# Shaping a nanobody against a Rahnella helix-turn-helix protein

Our target is a helix-turn-helix domain-containing protein from Rahnella.

Target sequence: MFAKDYLIIDPSGGGFHRCYEFLRENLNILDPERILIVSSAVDMLMLELLLKKEFKFLKKKSDLVDVERSVEQFIQLQGSAINKEEFNYNITKMEEKVLVMMMSGLSVTSISNILKLSVKTISVHKCNSLRKIGVDASSSSALFFLHKHAVGNRIVR

Starting nanobody, numbered sequentially along the chain: QLQLVESGGGLVQAGGSMRLSCAASGTILYLRLGWHRQAPGKQRELVARISLVSITYDDSVKGRFTISRDNTKNTVYLQMNSLKVEDTAVYYCAALDPYYEVGEVPETYWGQGTQVTVSS

Computed backbone of the complex, before any changes:
């Protein structure tokens, strides 16, 4: 009888790209219901959007004494079989690449240099992708993403 | 504190259509959202569930009901077509915040409900 195991992943230690690539490459053999991601709210949103899967999440920097109990509670919330449809927001491969690089902490200038595209073009890809998921300048969600972009510039501190 | 306000309920003839709306006081972008219903003398049951990336329907409403969301308006909708007398219930909007700390219990936020009555 196989023991039931859960995989715990933390993308927020500067490892968003590594976590994204690991999941992207291994979801064909890993059960998403058995994966717990310890993350920030922005990492949670982007991983679900880009991988097109729901995951179980837990905030980073929680009290260590409660981790085991909280993990057990999240596991027990797993539902019965349900018919699912997946959304497609039509995020392009270039938009995906830009989003992953931004989530990995790269500046717009660095992305511009790496992709050999102007800063303006990088910004267009970012804005188009955010608009597709309903995040625009007039919504509360737009401030969340704009703040992440500004905080990314300050993370170099 | 997230607040949910349902609207759009009322009386409708069997075979008719109705759309429910649920306005949230904050961002719904990452929330697990849904509609539940409670008929007289019955337990509350899931009708439809929507996340950023997936939708699930109860078998009894599949093909007749459509859940949707507008992230810019922080609003969730339930379009109900081909209504039956059996669909008569109080419909509740629900939201679960999947992003919580170790030691917290995930909270489901509920609206106050809107009555849907289907007459024969």
């Amino acid at each position: 009888m196989f023991a039931k195991d859960y995989l715990i992943i933390d993308p927020s230690g500067g490892g968003f790209h590594r976590c994204y690539e690991f999941l992207r490459e291994n979801l064909n053999i890993l059960d998403p219901e058995r994966i717990l991601i310890v993350s920030s709210a922005v990492d949670m949103l982007m991983l679900e959007l880009l991988l097109k899967k729901e995951f179980k999440f837990l905030k980073k920097k929680s009290d260590l004494v409660d981790v085991e109990r909280s993990v057990e509670q999240f596991i027990q919330l797993q539902g019965s079989a349900i018919n699912k449809e997946e959304f497609n927001y039509n995020i392009t491969k270039m938009e995906e690449k830009v989003l992953v690089m931004m989530m990995s902490g790269l500046s717009v200038t660095s992305i511009s240099n790496i992709l050999k595209l102007s800063v303006k073009t990088i910004s267009v890809h970012k804005c188009n992708s955010l608009r597709k998921i309903g995040v625009d300048a007039s919504s509360s969600s737009a401030l969340f993403f704009l703040h992440k972009h500004a905080v990314g510039n300050r993370i170099v501190r | 504190q997230l607040q949910l306000v349902e609207s759009g309920g009322g009386l409708v003839q069997a075979g008719g259509s109705m759309r429910l709306s649920c306005a949230a006081s904050g961002t719904i972008l990452y929330l697990r959202l849904g509609w539940h219903r409670q008929a007289p003398g019955k337990q509350r049951e899931l009708v439809a569930r929507i996340s950023l990336v997936s939708i699930t329907y109860d078998d009894s409403v599949k093909g007749r009901f459509t859940i949707s969301r507008d992230n810019t308006k922080n609003t969730v909708y339930l379009q109900m077509n081909s209504l039956k007398v059996e669909d008569t219930a109080v419909y509740y909007c629900a939201a679960l915040d999947p992003y919580y700390e170790v030691g917290e219990v995930p909270e489901t936020y509920w609206g106050q409900g809107t009555q849907v009555t289907v007459s024969s």

Every structure and outcome I describe is a computed prediction about the interface, and none is measured.

## 1. Ile50→Phe + Tyr99→Leu

Engineered into the starting nanobody, our first incumbent, Ile50→Phe + Tyr99→Leu is predicted to loosen binding. Position 50, in CDR2, makes no lasting contact with either side chain. In CDR3, Leu99 gives up the tyrosine's hydrogen bonds to the backbone of target Ser39 and Ala41, while picking up target Phe57. With two swaps at once we cannot assign the loss, and we keep the start.

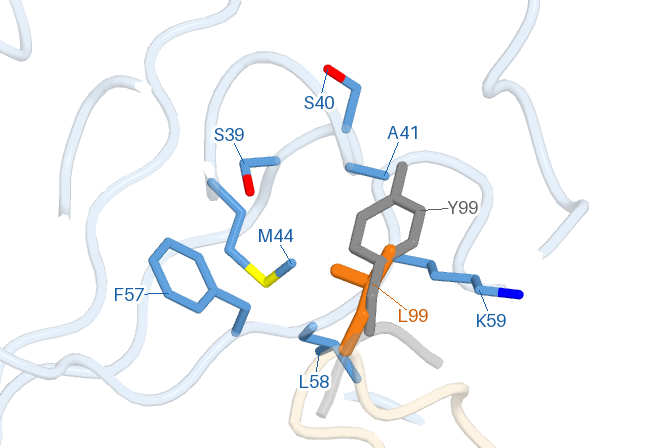
Tyr99→Leu, with the old side chain gray, the new one orange, and target residues including Ala41, Met44 and Phe57 blue. Only one of the repeated predictions is pictured each time, with dashes for its possible hydrogen bonds; the text counts only contacts that most of the models share.

## 2. Arg32→Asn + Glu101→Ala

We score Arg32→Asn + Glu101→Ala, and the computed verdict is a loss. In the incumbent, Arg32 of CDR1 forms salt bridges with target Glu48 and Glu54 and hydrogen-bonds to the backbone of target Phe55, while Glu101 rests against target Lys59. The mutant has no reliable placement, so we have no new contacts to read. I suspect the missing positive charge, though this pair cannot prove it.

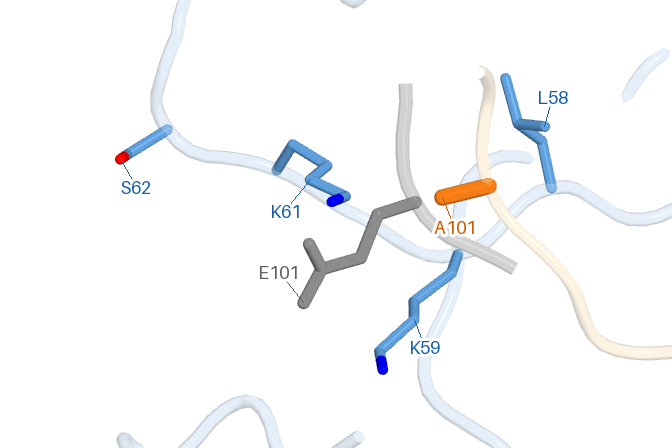
Glu101→Ala, shown with target Leu58, Lys59, Lys61 and Ser62.

## 3. Tyr99→Leu

My guess, going by the prediction, is that Tyr99→Leu alone strengthens binding. Again the hydrogen bonds to the target backbone go, and leucine lies against target Ala41, Met44 and, newly, Phe57. Those are nonpolar neighbours, so a purely hydrophobic side chain plausibly suits them better. This also points to Phe50 as the liability in the first mutant. We carry Leu99 forward.

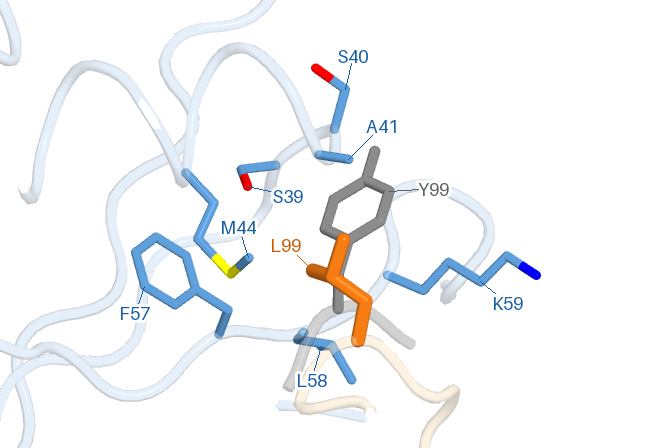
Tyr99→Leu among target Ser39, Ala41, Met44 and Phe57.

## 4. Ile55→Thr + Glu101→Tyr

We modify the binder through Ile55→Thr + Glu101→Tyr, and its predicted affinity rises. Thr55 does what isoleucine did, pairing its backbone with that of target Glu85 and touching target Phe87. Position 101 leaves target Lys59 and Lys61 for Leu58, Ser62 and Phe74, where a ring can cover nonpolar surface. That is a tempting explanation, but neither swap is isolated. Both enter the incumbent.

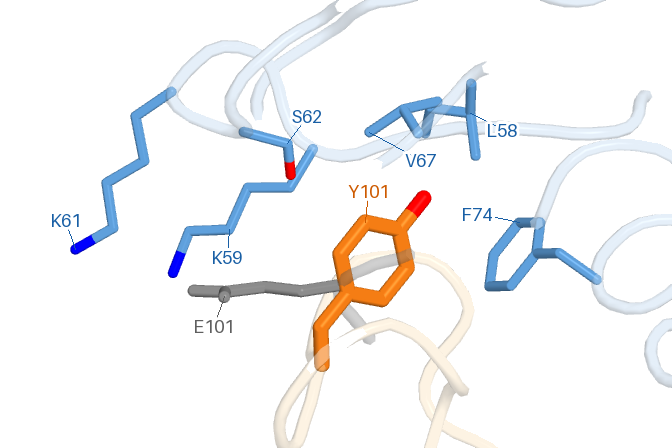
Glu101→Tyr, with target Leu58, Lys59, Lys61, Ser62 and Phe74.

## 5. Ser54→Asp + Thr56→Ser

If Ser54→Asp + Thr56→Ser is tested, it should come out far behind the incumbent. The binder's Ser54 hydrogen-bonds to target Glu54, and aspartate puts a negative charge beside that same carboxylate. Binder Ser51 loses its bond to the glutamate too. Target Lys84 offers Asp54 a salt bridge and Ser56 some contact, but my reading is that repulsion outweighs them. The incumbent stays.

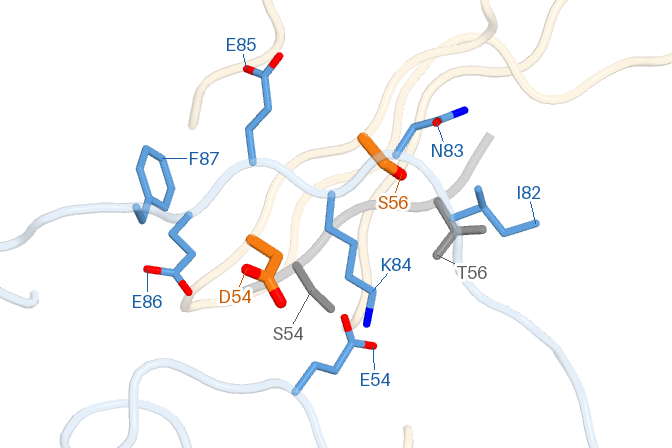
Ser54→Asp + Thr56→Ser, with target Glu54, Lys84 and Glu86.

## 6. Tyr30→Phe

The binder bearing Tyr30→Phe is expected to engage the target more tightly than the incumbent does. All we remove is a hydroxyl in CDR1. The ring keeps target Ala41, Met44 and Leu45 and, as the binder shifts, also reaches target Val42, His149 and Ala150. A few contacts elsewhere lapse, but the plain ring seems to settle better into this largely hydrophobic patch. We keep Phe30.

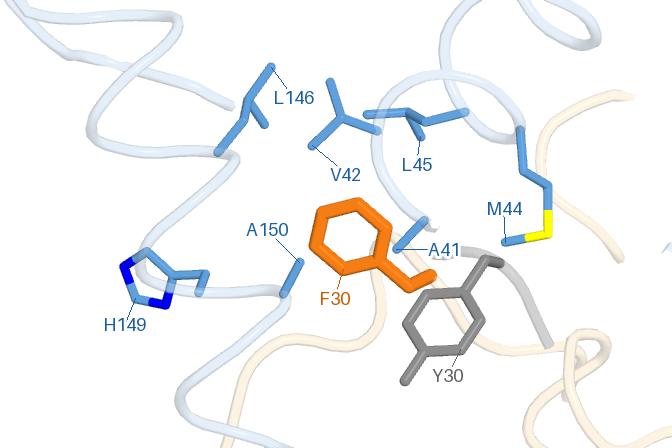
Tyr30→Phe among target Ala41, Val42, Met44, Leu45, His149 and Ala150.

## 7. Val102→Tyr

Built into the incumbent, Val102→Tyr loosens predicted binding by a wide margin. Val102, in CDR3, holds target Gln73 through a backbone hydrogen bond. Tyrosine loses that bond and lies against target Asp66, Arg69 and Ser70, while its loop neighbours rearrange around target Lys59. Perhaps the bulky ring pulls the loop out of a better position. We stay with valine.

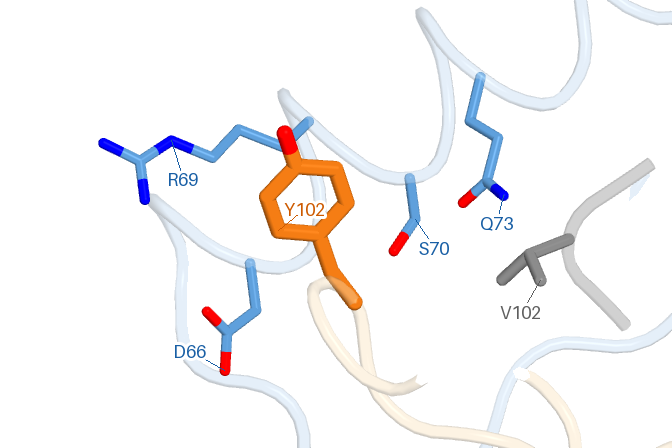
Val102→Tyr with target Asp66, Arg69, Ser70 and Gln73, the old binder laid onto the new pose.

## 8. Leu52→Asn + Val102→Pro

For Leu52→Asn + Val102→Pro, the computed verdict is a loss. Leu52, in CDR2, nestles against target Leu45, Leu49 and Tyr89, whereas polar asparagine retains only the backbone bond to Tyr89. Pro102, which has no backbone NH, touches target Ser70 and drops the bond to target Gln73. Either change could be costly, and we take neither.

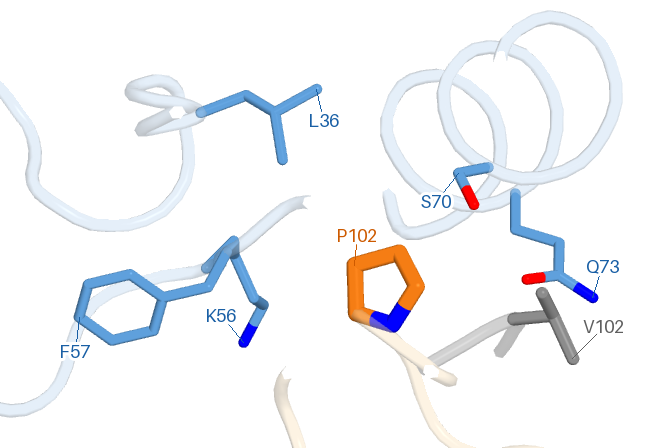
Val102→Pro with target residues including Ser70 and Gln73, the old binder overlaid on the new pose.

## 9. Arg32→Asn + Ser54→Arg

My expectation is that Arg32→Asn + Ser54→Arg greatly weakens binding. The binder shifts, and Asn32 finds no stable partner to replace target Glu48, Glu54 and Phe55. Arg54 trades the hydrogen bond to target Glu54 for a salt bridge with target Glu86, but sits near the target's positive Lys53 and Lys84. Both swaps plausibly spoil the charge match, so the incumbent stands.

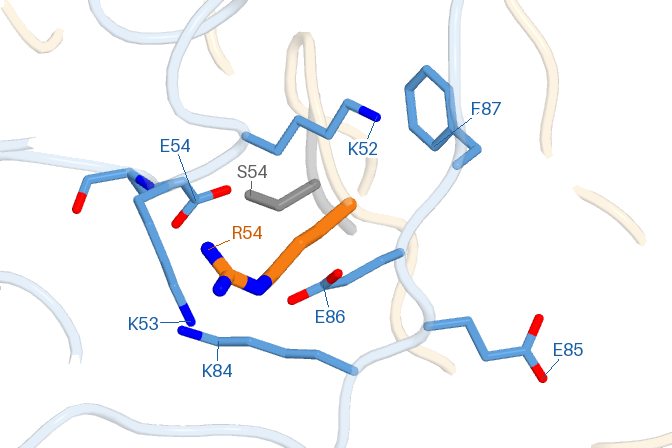
Ser54→Arg, with target Lys53, Glu54, Lys84 and Glu86.

## 10. Val53→Leu + Tyr101→Ala

Here the binder changes through Val53→Leu + Tyr101→Ala, and its modelled affinity falls sharply. Leu53 keeps all of valine's partners, and position 101 only grazes the target, both in the incumbent and as alanine. So the direct contacts do not explain the drop. Binder Arg32 and Ser51 do lose packing against target Glu54, which may mean the larger leucine disturbs its neighbours. We leave both swaps behind.

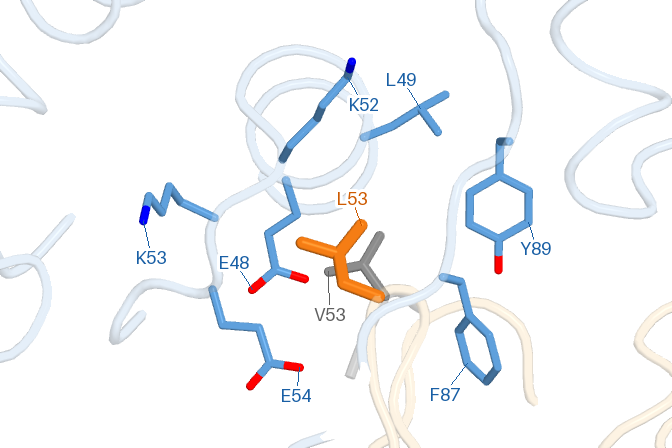
Val53→Leu among target Glu48, Lys52, Lys53, Glu54 and Phe87.

## 11. Arg32→Leu

Put to the test, Arg32→Leu should trail the incumbent by a long way. Leucine can supply neither the salt bridges to target Glu48 and Glu54 nor the side-chain hydrogen bond to target Phe55, and the prediction settles on no trustworthy arrangement. This time position 32 changes alone, which supports the idea that arginine anchors the binder on that acidic pair. We keep it.

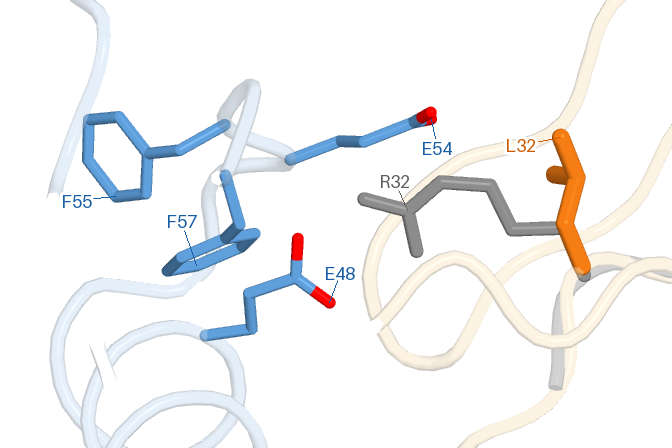
Arg32→Leu with target Glu48, Glu54, Phe55 and Phe57, the mutant laid onto the earlier design's pose.

## 12. Gly103→Asp

The binder bearing Gly103→Asp is predicted to hold the target less tightly than the incumbent does. Glycine's backbone bonds to target Gln73. Aspartate instead forms a salt bridge with target Lys61, and binder Leu99 comes off target Met44. The loop may need glycine's freedom to bend more than it needs another charge pair, and Gly103 stays.

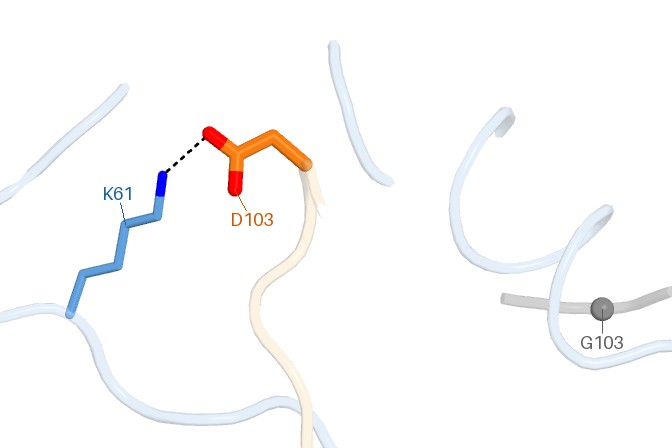
Gly103→Asp with target Lys61, the old binder superposed on the new pose.

## 13. Thr56→Lys

Engineered into the incumbent, Thr56→Lys roughly preserves predicted binding. Threonine only brushes target Ile82, Asn83 and Lys84, and lysine is similarly loose beside the latter two. This looks like the rim of the interface, where a long charged side chain can probably turn toward water. With nothing clearly gained, we retain Thr56.

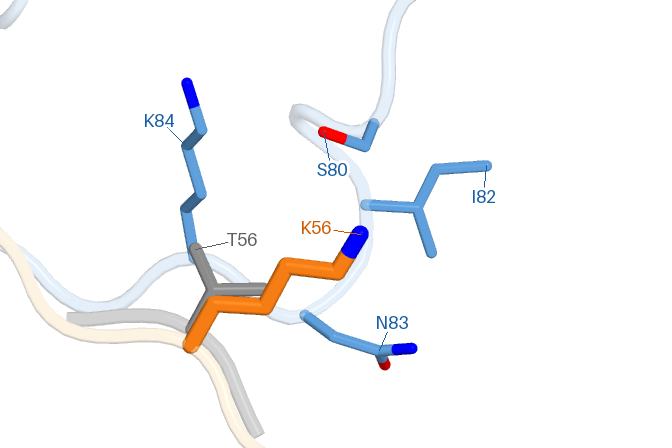
Thr56→Lys, with target Ser80, Ile82, Asn83 and Lys84.

## 14. Phe30→Val

We score Phe30→Val, and the predicted verdict is a large loss. Phenylalanine spans the target from Ala41 and Met44 across to His149 and Ala150, while valine reaches only target Leu45. Being hydrophobic is apparently not enough, since the side chain must also fill the space. Phe30 remains.

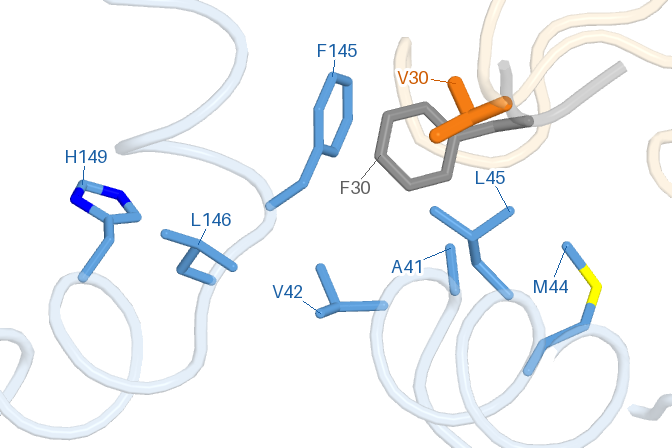
Phe30→Val among target Ala41, Val42, Met44, Leu45 and His149.

## 15. Val53→His

My guess from the modelling is that Val53→His weakens binding severely. Val53 fits among target Glu48, Lys52, Lys53 and Glu54, with its backbone bonded to that of target Phe87. Remember that charged residues also have nonpolar stems for a valine to lean on. Histidine may be too large or too polar here, but the mutant cannot be placed with confidence, so that is conjecture. The incumbent holds.

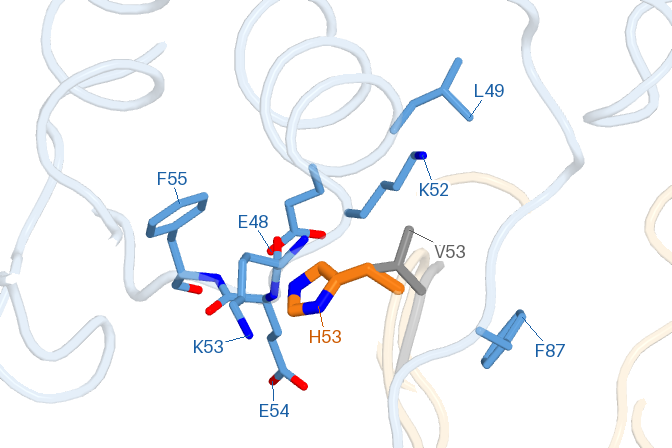
Val53→His with target Glu48, Lys52, Glu54 and Phe87, the mutant laid onto the earlier design's pose.

## 16. Val53→Thr

We alter the binder through Val53→Thr, and its computed affinity falls steeply. Threonine has nearly valine's shape, with a hydroxyl replacing a methyl. It keeps the backbone bond to target Phe87 and the contact with target Lys52, but loses target Glu48, Lys53 and Glu54. Since size hardly changes, I infer that polarity is the problem. Valine stays.

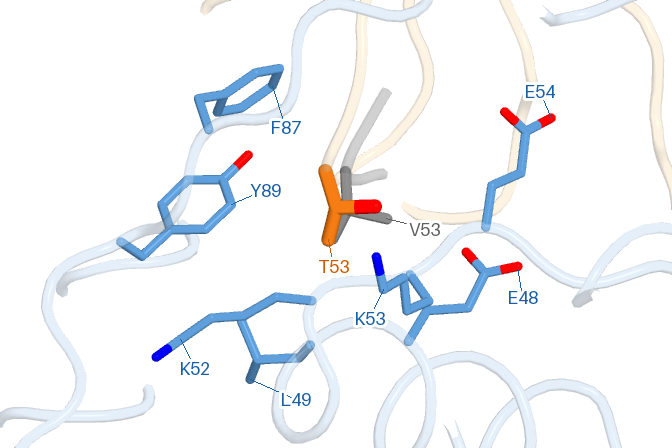
Val53→Thr among target Glu48, Lys52, Lys53, Glu54 and Phe87.

## What this target wants

Our best design carries Tyr30→Phe + Ile55→Thr + Tyr99→Leu + Glu101→Tyr. It is predicted to be far better than the start, with a confidently modelled interface.

Final sequence: QLQLVESGGGLVQAGGSMRLSCAASGTILFLRLGWHRQAPGKQRELVARISLVSTTYDDSVKGRFTISRDNTKNTVYLQMNSLKVEDTAVYYCAALDPLYYVGEVPETYWGQGTQVTVSS

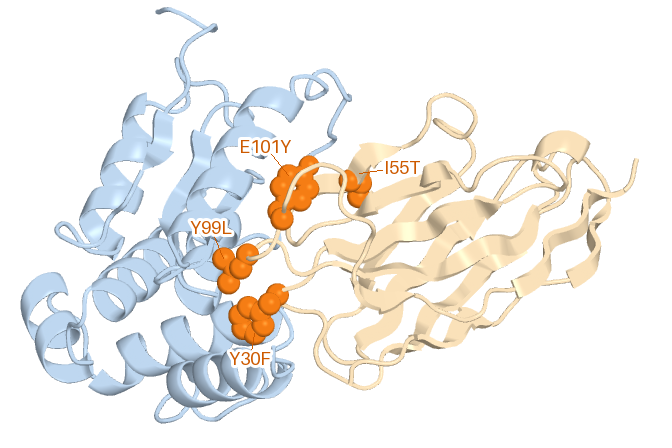
The whole final complex, with the target pale blue, the binder pale orange and the side chains that differ from the start as orange spheres.

The predictions favor hydrophobic side chains of fitting size around target Ala41, Met44 and Leu45: phenylalanine at binder position 30, leucine at 99 and probably leucine at 52. They favor arginine at 32, facing target Glu48 and Glu54, and a compact, nonpolar valine at 53. Small hydrogen-bonding serines at 51 and 54 appear to suit target Glu54, while the CDR2 backbone bonds along target Glu85, Phe87 and Tyr89. Binder Thr55 and Tyr101 are supported only as a pair, and position 56 tolerates lysine.

The same predictions tell us to avoid removing the binder's Arg32, shrinking Phe30, making position 53 polar and, less certainly, putting phenylalanine at 50 or either charge at 54. In CDR3 they favor leaving Val102 and Gly103 with their backbones bonded to target Gln73. And judge a new salt bridge by what it displaces, because every mutant here that gains one also gives up existing contacts and is predicted to bind more weakly.